Mutations in a nanobody against fatty acid metabolism regulator protein

The target was the bacterial fatty acid metabolism regulator protein: MARPKSEEKRNTLLSVATKVFARNGLTASTSSITTEAGMAAGTLFIYFKGKDELLNALYVEIKKDLAEAMLRDYRDNSSAEEAMKHVWNNYIDWGIQNPDSLAVLHKLKVWEGLKPEIPEETAKRLCQLQTLTETAIAGGALKDIPYEFMLALFSAQTETVMQFIKQDPDKAELYKERGFELFWTGVNKTDRQHTN

The starting nanobody, numbered sequentially along its chain, was: QVQLQESGGGLVQAGGSLRLSCAASGTTISDYAMGWYRQAPGKERELVAGITPENLKLYADSVKSRFTISRDNAKNTVYLQMNSLKPEDTAVYYCAAREPGRRRFYYWGQGTQVTVSS

In silico complex, binder last:
């Protein structure tokens, strides 16, 4: 079923805002966004009370899109390694396909006005990856480190892989595979890892 | 007080099937991550299968495609269907529960013996 016309315009504003903020930084004006969207200057304020509301809504939409991408096609018969590799590959592919969203997400993470209001459905999707990861940690498949730290290490390493793929696309599979091997060796809890 | 009670273990020939059940009492397990662990003689206890509150599932490589974890929240019970059993599946199988916000499985059953003969 097609979305309501008002939701279509809201989504267009968010898409254009992503491009403008990625290109010009978070200081870019709301008028530059409406101009590039082909809309009247006041149209943005029908959907967002101001730029701060726009930025928080954009963060929510980017996080929602990312969360859906990371678990897309997750197989219920996965091992912890297979699950992590699936998420690893999906995040890298998402970042390569969505460089503006990734850039804006990083700018928003350090923005002092960030106070996103997460809808219940979106919160459930974000929780799926976290609870899956925490279950693997509790089950002993992964080293016992805080989820937020593991997520930070994961993000840093996948984004390094994205950089190398951007510079050398012919080796994309090599970088994804070798990058995952290094990451997995560091976080998995195997019989041969070490003695405590 | 949360208690977990395993049942369904026993002796089975290689290639056979068993279904383990874990009945929980003292709380509802709908918000818990649940797991089946096993410990063979001389080995460390290992996670065999885990299931999140959202019904996402994880398996050990050695049992994936042969074992299926499931839960029935109405019966407050978790199951492990074990098909195509091999002698190396011989172990004591433990049910475990992890409440939200915890880093470890805190509640454990007493275990049920599974013996697979060749």
């Amino acid at each position: 079923m097609a979305r309501p016309k008002s939701e279509e315009k809201r989504n267009t504003l968010l898409s254009v805002a992503t491009k403008v903020f990625a290109r010009n930084g978070l200081t870019a004006s709301t008028s530059s966004i409406t101009t590039e969207a082909g809309m009247a200057a006041g149209t943005l304020f029908i959907y967002f009370k101001g730029k701060d509301e726009l930025l928080n809504a954009l963060y929510v939409e980017i996080k929602k899109d990312l969360a859906e991408a990371m678990l897309r096609d997750y197989r219920d018969n996965s091992s912890a390694e297979e699950a992590m590799k699936h998420v690893w590959n999906n995040y890298i592919d998402w970042g390569i396909q969505n460089p503006d969203s990734l850039a804006v997400l990083h700018k928003l993470k350090v923005w002092e006005g960030l106070k996103p209001e997460i809808p219940e459905e979106t919160a459930k999707r974000l929780c799926q990856l976290q609870t899956l990861t925490e279950t693997a940690i509790a089950g002993g498949a992964l080293k016992d480190i805080p989820y937020e730290f593991m997520l930070a290490l994961f993000s840093a390493q996948t984004e390094t892989v994205m950089q190398f793929i951007k510079q050398d696309p012919d080796k994309a599979e090599l970088y994804k595979e070798r990058g995952f091997e290094l990451f997995w060796t560091g976080v998995n809890k195997t019989d041969r890892q070490h003695t405590n | 007080q949360v208690q977990l009670q395993e049942s369904g273990g026993g002796l089975v020939q290689a290639g056979g099937s068993l279904r383990l059940s874990c009945a929980a009492s003292g709380t509802t397990i709908s918000d818990y991550a649940m797991g089946w662990y096993r410990q063979a003689p001389g080995k460390e206890r290992e996670l065999v299968a885990g299931i999140t509150p959202e019904n996402l599932k994880l398996y050990a490589d050695s049992v994936k495609s042969r074992f299926t974890i499931s839960r029935d929240n109405a019966k407050n019970t978790v199951y492990l269907q074990m098909n195509s059993l091999k002698p190396e599946d011989t172990a004591v199988y433990y049910c475990a529960a992890r409440e939200p916000g915890r880093r470890r499985f805190y509640y454990w059953g007493q275990g049920t013996q599974v013996t697979v003969s060749s």

All structures and changes in binding described here were computed predictions, not laboratory measurements.

In the first trial, the L58Y variant was predicted to be a far weaker binder than the starting design. Leu58, in the nanobody's CDR2, had rested against target Leu132 and Ala136, and with tyrosine there the complex could not be modelled reliably. The larger, more polar ring may not have fitted this hydrophobic spot.

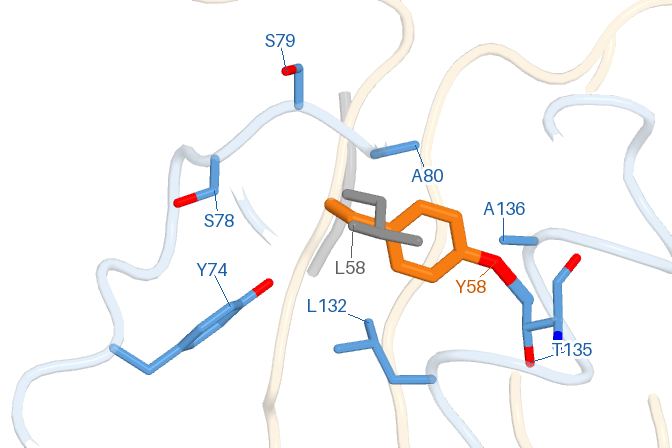
L58Y is shown near target Leu132 and Ala136, with the old side chain gray, the new one orange and the target's residues blue. Throughout, dashed lines are the polar contacts of just the one model drawn; only those that persist from model to model count as bonds in the text.

The L56F+K57N variant was expected to bind much less strongly than the start. In CDR2, Leu56 had touched target Tyr74, Gln128 and Leu132, while Lys57 had lain against target Asp76 and hydrogen-bonded through its backbone to Tyr74. No dependable structure emerged to show which mutation did the damage.

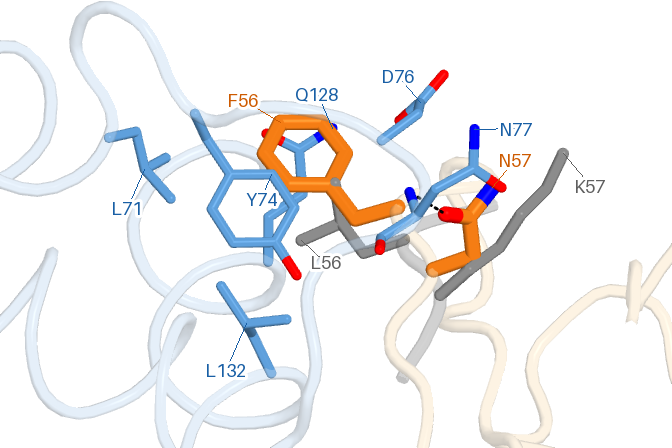
L56F+K57N is shown with target Tyr74, Asp76, Gln128 and Leu132.

With L56I, the modelled interaction was strongly favoured, and this variant became the current lead. Ile56 kept the contacts with target Tyr74 and Leu132 but not Gln128. Binder Leu58 gained target Ser79 and Ala80, and at target Ala138, binder Tyr106 replaced Phe105 while binder Tyr37 lost a hydrogen bond. Isoleucine branches closer to the backbone than leucine, which may have seated CDR2 better at no cost in hydrophobicity.

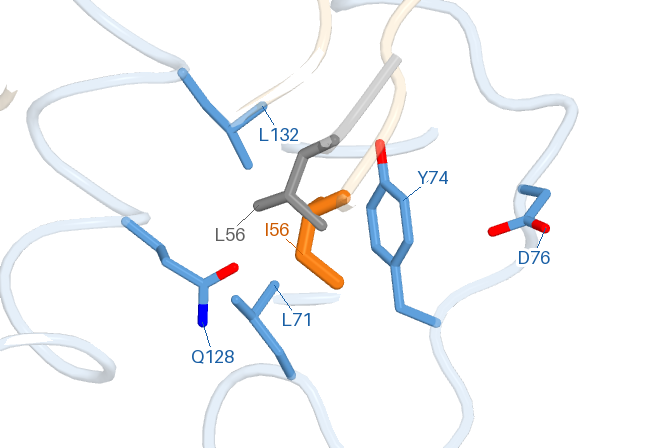
L56I is shown with target Tyr74, Gln128 and Leu132.

Y59F+Y106S was predicted to leave the nanobody far less able to bind than the current lead. Phe59 preserved the contact with target Asn77 and the backbone hydrogen bond to Ser78. In CDR3, Ser106 lost the tyrosine's contact with target Ala138, and framework Leu47 lost its backbone bond to target Gly139. This pointed to the missing ring at 106, though neither mutation was tested alone.

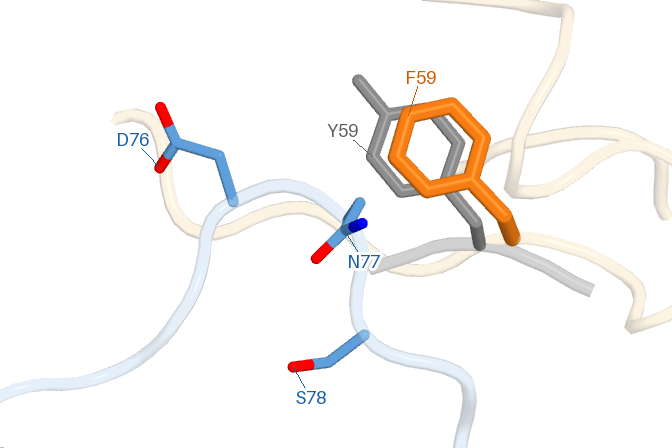
Y59F is shown with target Asp76, Asn77 and Ser78.

The E54Y+K57Y variant was computed to be a much weaker binder than the current lead. In CDR2, Tyr54 touched target Lys124 as well as Gln128. Tyr57 lay against target Asp76 and Asn77 but lacked the lysine's salt bridge to Asp76 and backbone bond to Tyr74. Those polar losses may have outweighed the added packing.

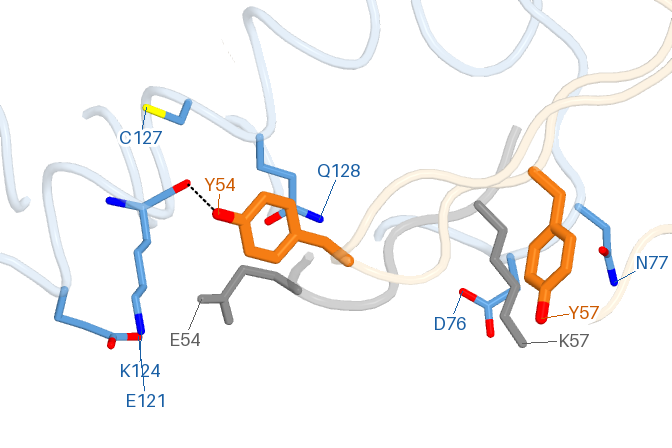
E54Y+K57Y is shown with target Asp76, Asn77, Lys124 and Gln128.

The L58F+R98I variant was expected to bind far less strongly. Phe58 kept target Ala80 but traded Ser79 for Leu132 and Thr135, while binder Thr52 and Ile56 lost Leu132, as though the ring had displaced them. In CDR3, Ile98 only grazed the target and could not replace the arginine's hydrogen bonds to target Thr131 and Thr135. Either change could have been costly.

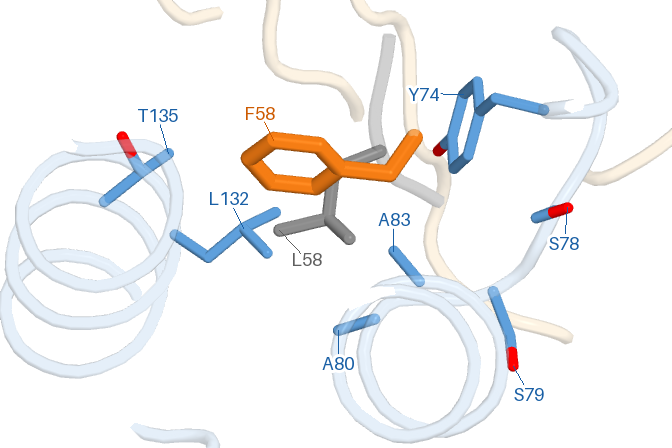
L58F is shown with target Ser79, Ala80, Leu132 and Thr135.

Under P53E+P100S, the predicted interaction was favoured, and both mutations entered the current lead. Glu53 in CDR2 hydrogen-bonded to target Gln128, where proline had made no lasting contact. Ser100 in CDR3 only brushed target Thr131, as its predecessor had, and binder Arg98 lost its bond to target Thr135. The gain may have come from the new bond or from freeing the loops of two rigid prolines.

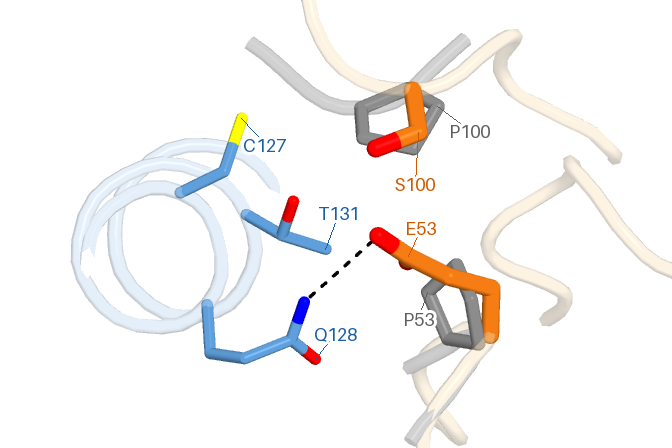
P53E+P100S is shown with target Cys127, Gln128 and Thr131.

K57R was predicted to leave the nanobody about as able to bind as before, and was not kept. Arg57 retained the backbone bond to target Tyr74 and the contact with Asp76, adding a salt bridge there. Lysine had made that bridge in an earlier model, so either long, positive side chain seemed to serve.

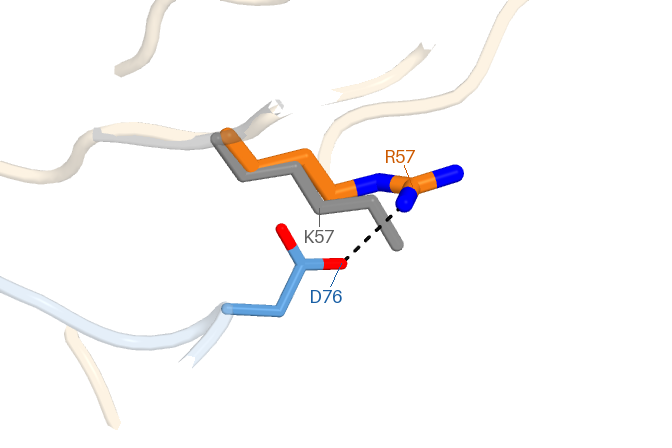
K57R is shown with target Asp76.

The E54L+F105P variant was modelled as a stronger binder and became the current lead. Leu54 lay against target Lys124 and Gln128, where glutamate had reached only Gln128, plausibly by covering the hydrocarbon stems of both side chains. Neither residue at CDR3 position 105 held a steady contact. Elsewhere, binder Arg98 gained hydrogen bonds to target Thr131 and Thr135, and framework Lys64 reached target Asn77.

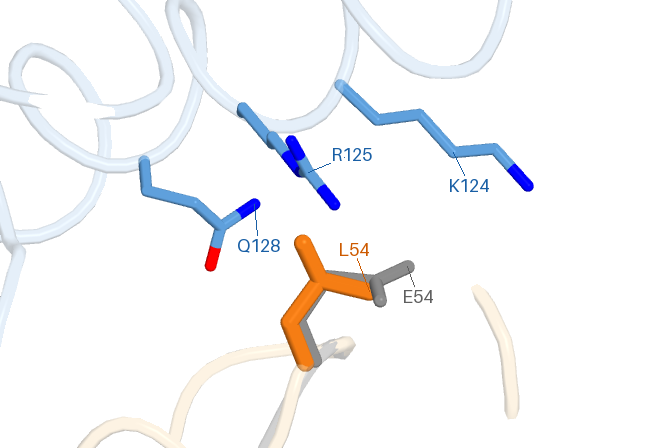
E54L is shown with target Lys124, Arg125 and Gln128.

The I56W+L58V variant was expected to bind much less strongly. Ile56 had fitted among target Tyr74, Gln128 and Leu132, and Leu58 against target Ser79 and Ala80, but the variant could not be placed on the target with any certainty. Tryptophan may have been too bulky, valine too short, or both.

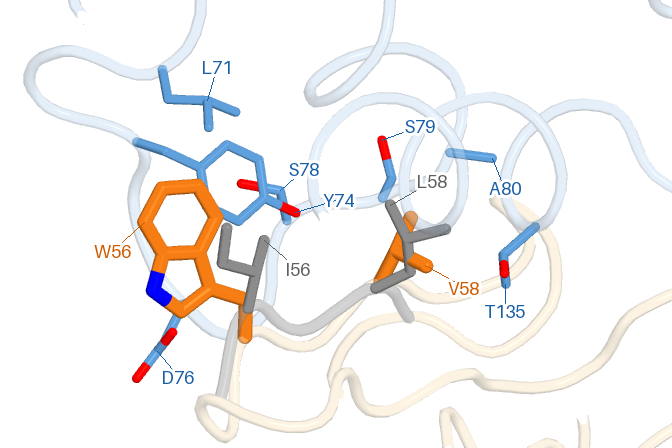
I56W+L58V is shown with target Tyr74, Ser79 and Ala80.

With T52M+R98L, the computed interaction was essentially unaffected, and the current lead stayed. Met52 in CDR2 gave up threonine's hydrogen bond to target Gln128 but stretched across Gln128, Thr131, Leu132 and Thr135. Leu98 lost the arginine's hydrogen bonds and leaned on target Thr131 and Glu134, while binder Ala33 and Glu53 also gained Thr131. These new contacts apparently offset the lost ones.

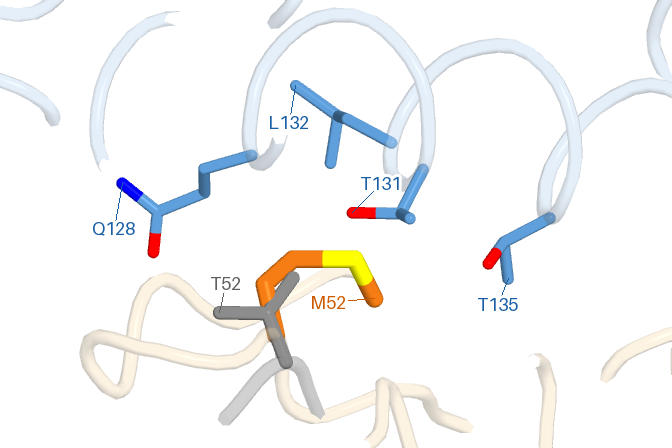
T52M is shown with target Gln128, Thr131, Leu132 and Thr135.

R98I+Y106E was predicted to leave the nanobody far less able to bind. Ile98 touched target Glu134 and Thr135 without the arginine's hydrogen bonds, Glu106 lost target Ala138, and binder Gly101 lost its backbone bond to target Thr131. A new salt bridge from binder Arg104 to target Asp144 seemed too little to compensate.

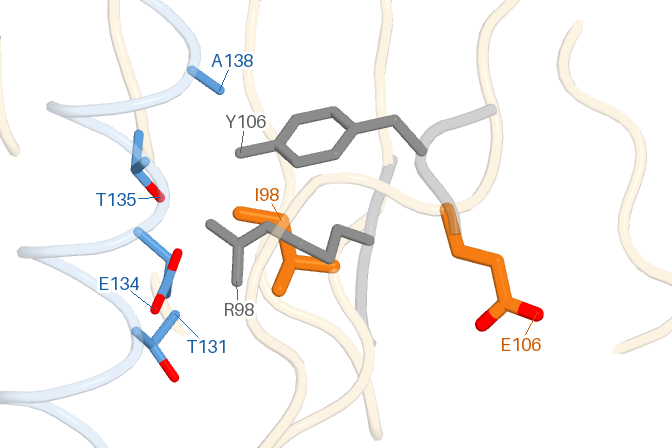
R98I+Y106E is shown with target Thr131, Glu134, Thr135 and Ala138.

The Y59H+G101S variant was computed to be a far weaker binder than the current lead. His59 kept the backbone bond to target Ser78 but exchanged the Asn77 contact for a hydrogen bond to the Asp76 backbone. Ser101 lost glycine's bond to target Thr131, and binder Arg98 and Arg103 lost their links to target Thr135 and Asp144, respectively. CDR3 may have needed glycine's flexibility, although this trial did not isolate it.

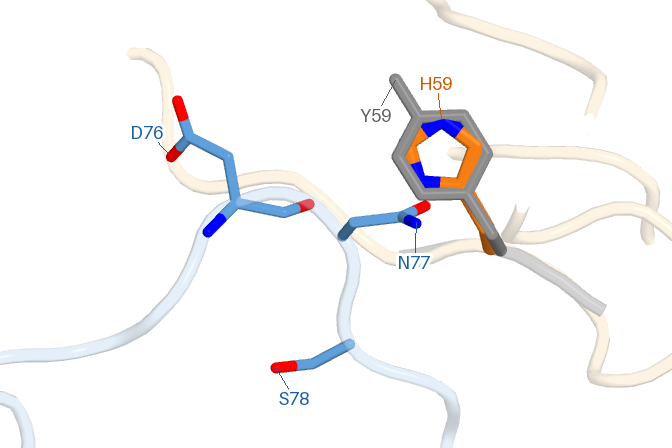
Y59H is shown with target Asp76, Asn77 and Ser78.

The E53V+L54Y variant was expected to bind much less strongly. Glu53 had by then only skimmed target Lys124 and Gln128, and Val53 made no stable contact. Tyr54 kept leucine's partners and added target Arg125. Binder Arg98 gained a salt bridge to target Glu134, while binder Lys64 and Gly101 lost target Asn77 and Thr131. These mixed changes did not explain so large a drop.

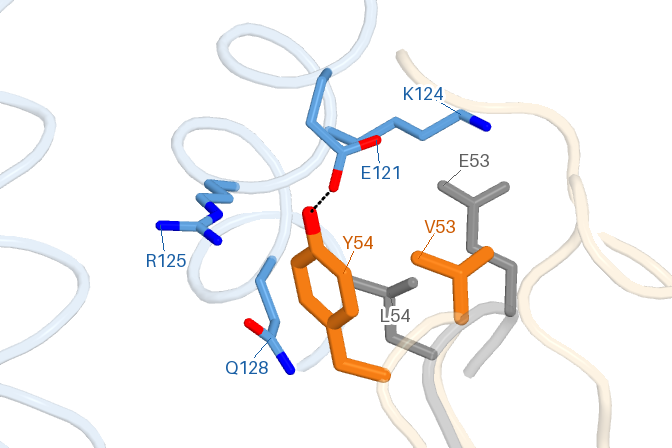
E53V+L54Y is shown with target Lys124, Arg125 and Gln128.

Under the reversion L54E, the modelled interaction was disfavoured. Glu54 kept target Gln128 but lost Lys124, and binder Ile56 and Lys64 lost target Gln128 and Asn77, respectively. This single mutation showed that leucine itself contributed, and suggested that packing against target Lys124 was worth more than an opposite charge nearby.

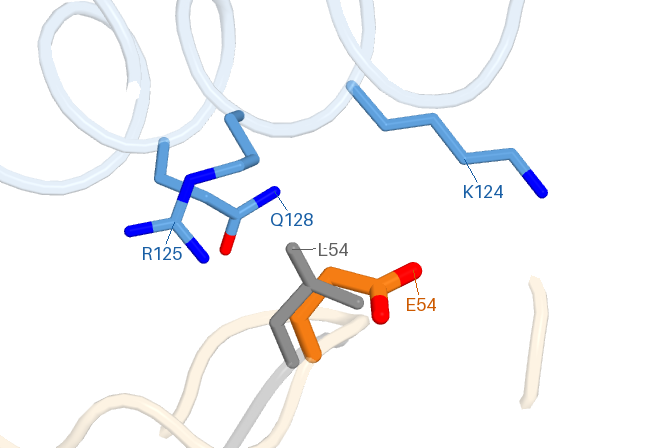
L54E is shown with target Lys124, Arg125 and Gln128.

L54E+L58W was predicted to leave the nanobody far less able to bind, and gave no trustworthy complex. The leucines had covered target Lys124 and Gln128 from position 54, and Ser79 and Ala80 from 58. Since L54E alone had cost less, tryptophan probably added to the harm by overfilling its site.

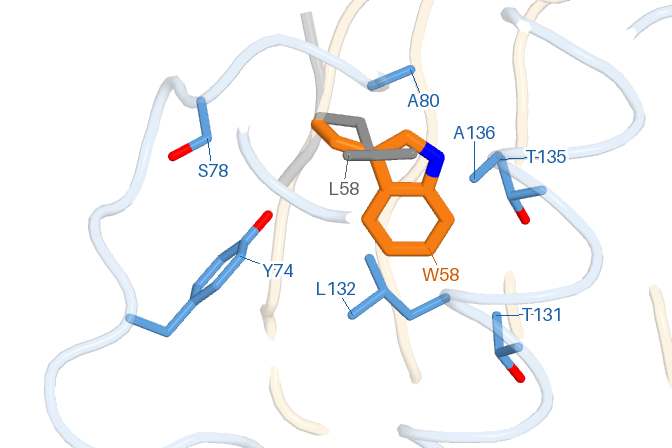
L58W is shown with target Tyr74, Ala80, Leu132 and Thr135.

The G50R+Y106P variant was computed to be a much weaker binder than the current lead, again without a reliable structure. Gly50 in CDR2 had sat just within reach of target Thr135, perhaps leaving no room for arginine. Proline at 106 removed the ring that met target Ala138 and may also have distorted CDR3.

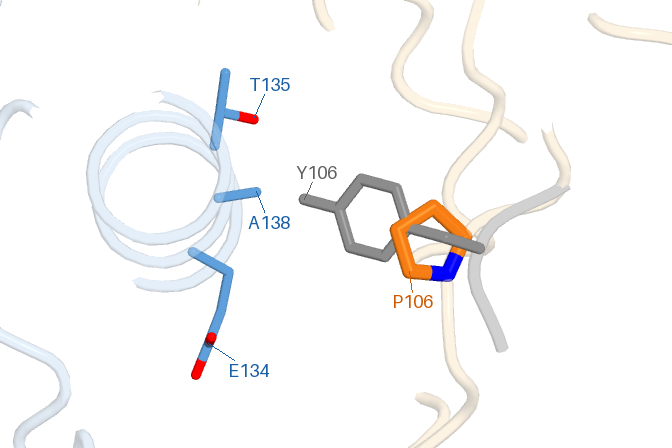
Y106P is shown with target Glu134, Thr135 and Ala138, with the variant superimposed on the earlier design's pose.

The best design overall carried P53E+E54L+L56I+P100S+F105P and was predicted to bind far better than the start, with a confidently modelled interface. Its sequence was: QVQLQESGGGLVQAGGSLRLSCAASGTTISDYAMGWYRQAPGKERELVAGITELNIKLYADSVKSRFTISRDNAKNTVYLQMNSLKPEDTAVYYCAARESGRRRPYYWGQGTQVTVSS

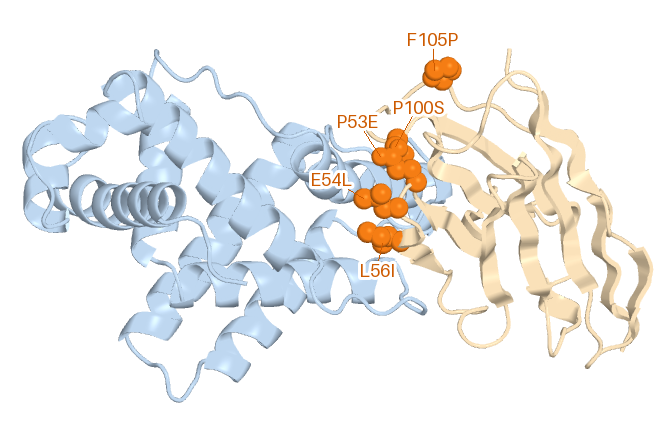
The whole final complex is shown with the target pale blue, the binder pale orange and the side chains that differ from the start as orange spheres.

The predictions favoured medium-sized aliphatic side chains in CDR2: Leu54 against target Lys124 and Gln128, Ile56 among target Tyr74, Gln128 and Leu132, and Leu58 against target Ser79 and Ala80. Single mutations supported each choice. Lysine or arginine suited position 57 beside target Asp76, and binder Tyr59 lay along target Asn77 and Ser78. Binder Glu53, Ser100 and Pro105 were adopted in paired mutations, so their individual worth remained unknown.

In CDR3, the favoured arrangement had Arg98 and Gly101 hydrogen-bonding to the target helix at Thr131 and Thr135, Arg103 pairing with target Glu134 and Asp144, and Tyr106 covering target Ala138. Leucine was tolerated at binder position 98 alongside Met52. The predictions argued most directly against tyrosine at 58 and glutamate at 54. On the less certain evidence of paired mutations, they also discouraged aromatic rings at 54, 56 and 57, other rings or valine at 58, isoleucine at 98, and replacing the binder's Gly50, Tyr59, Gly101 or Tyr106.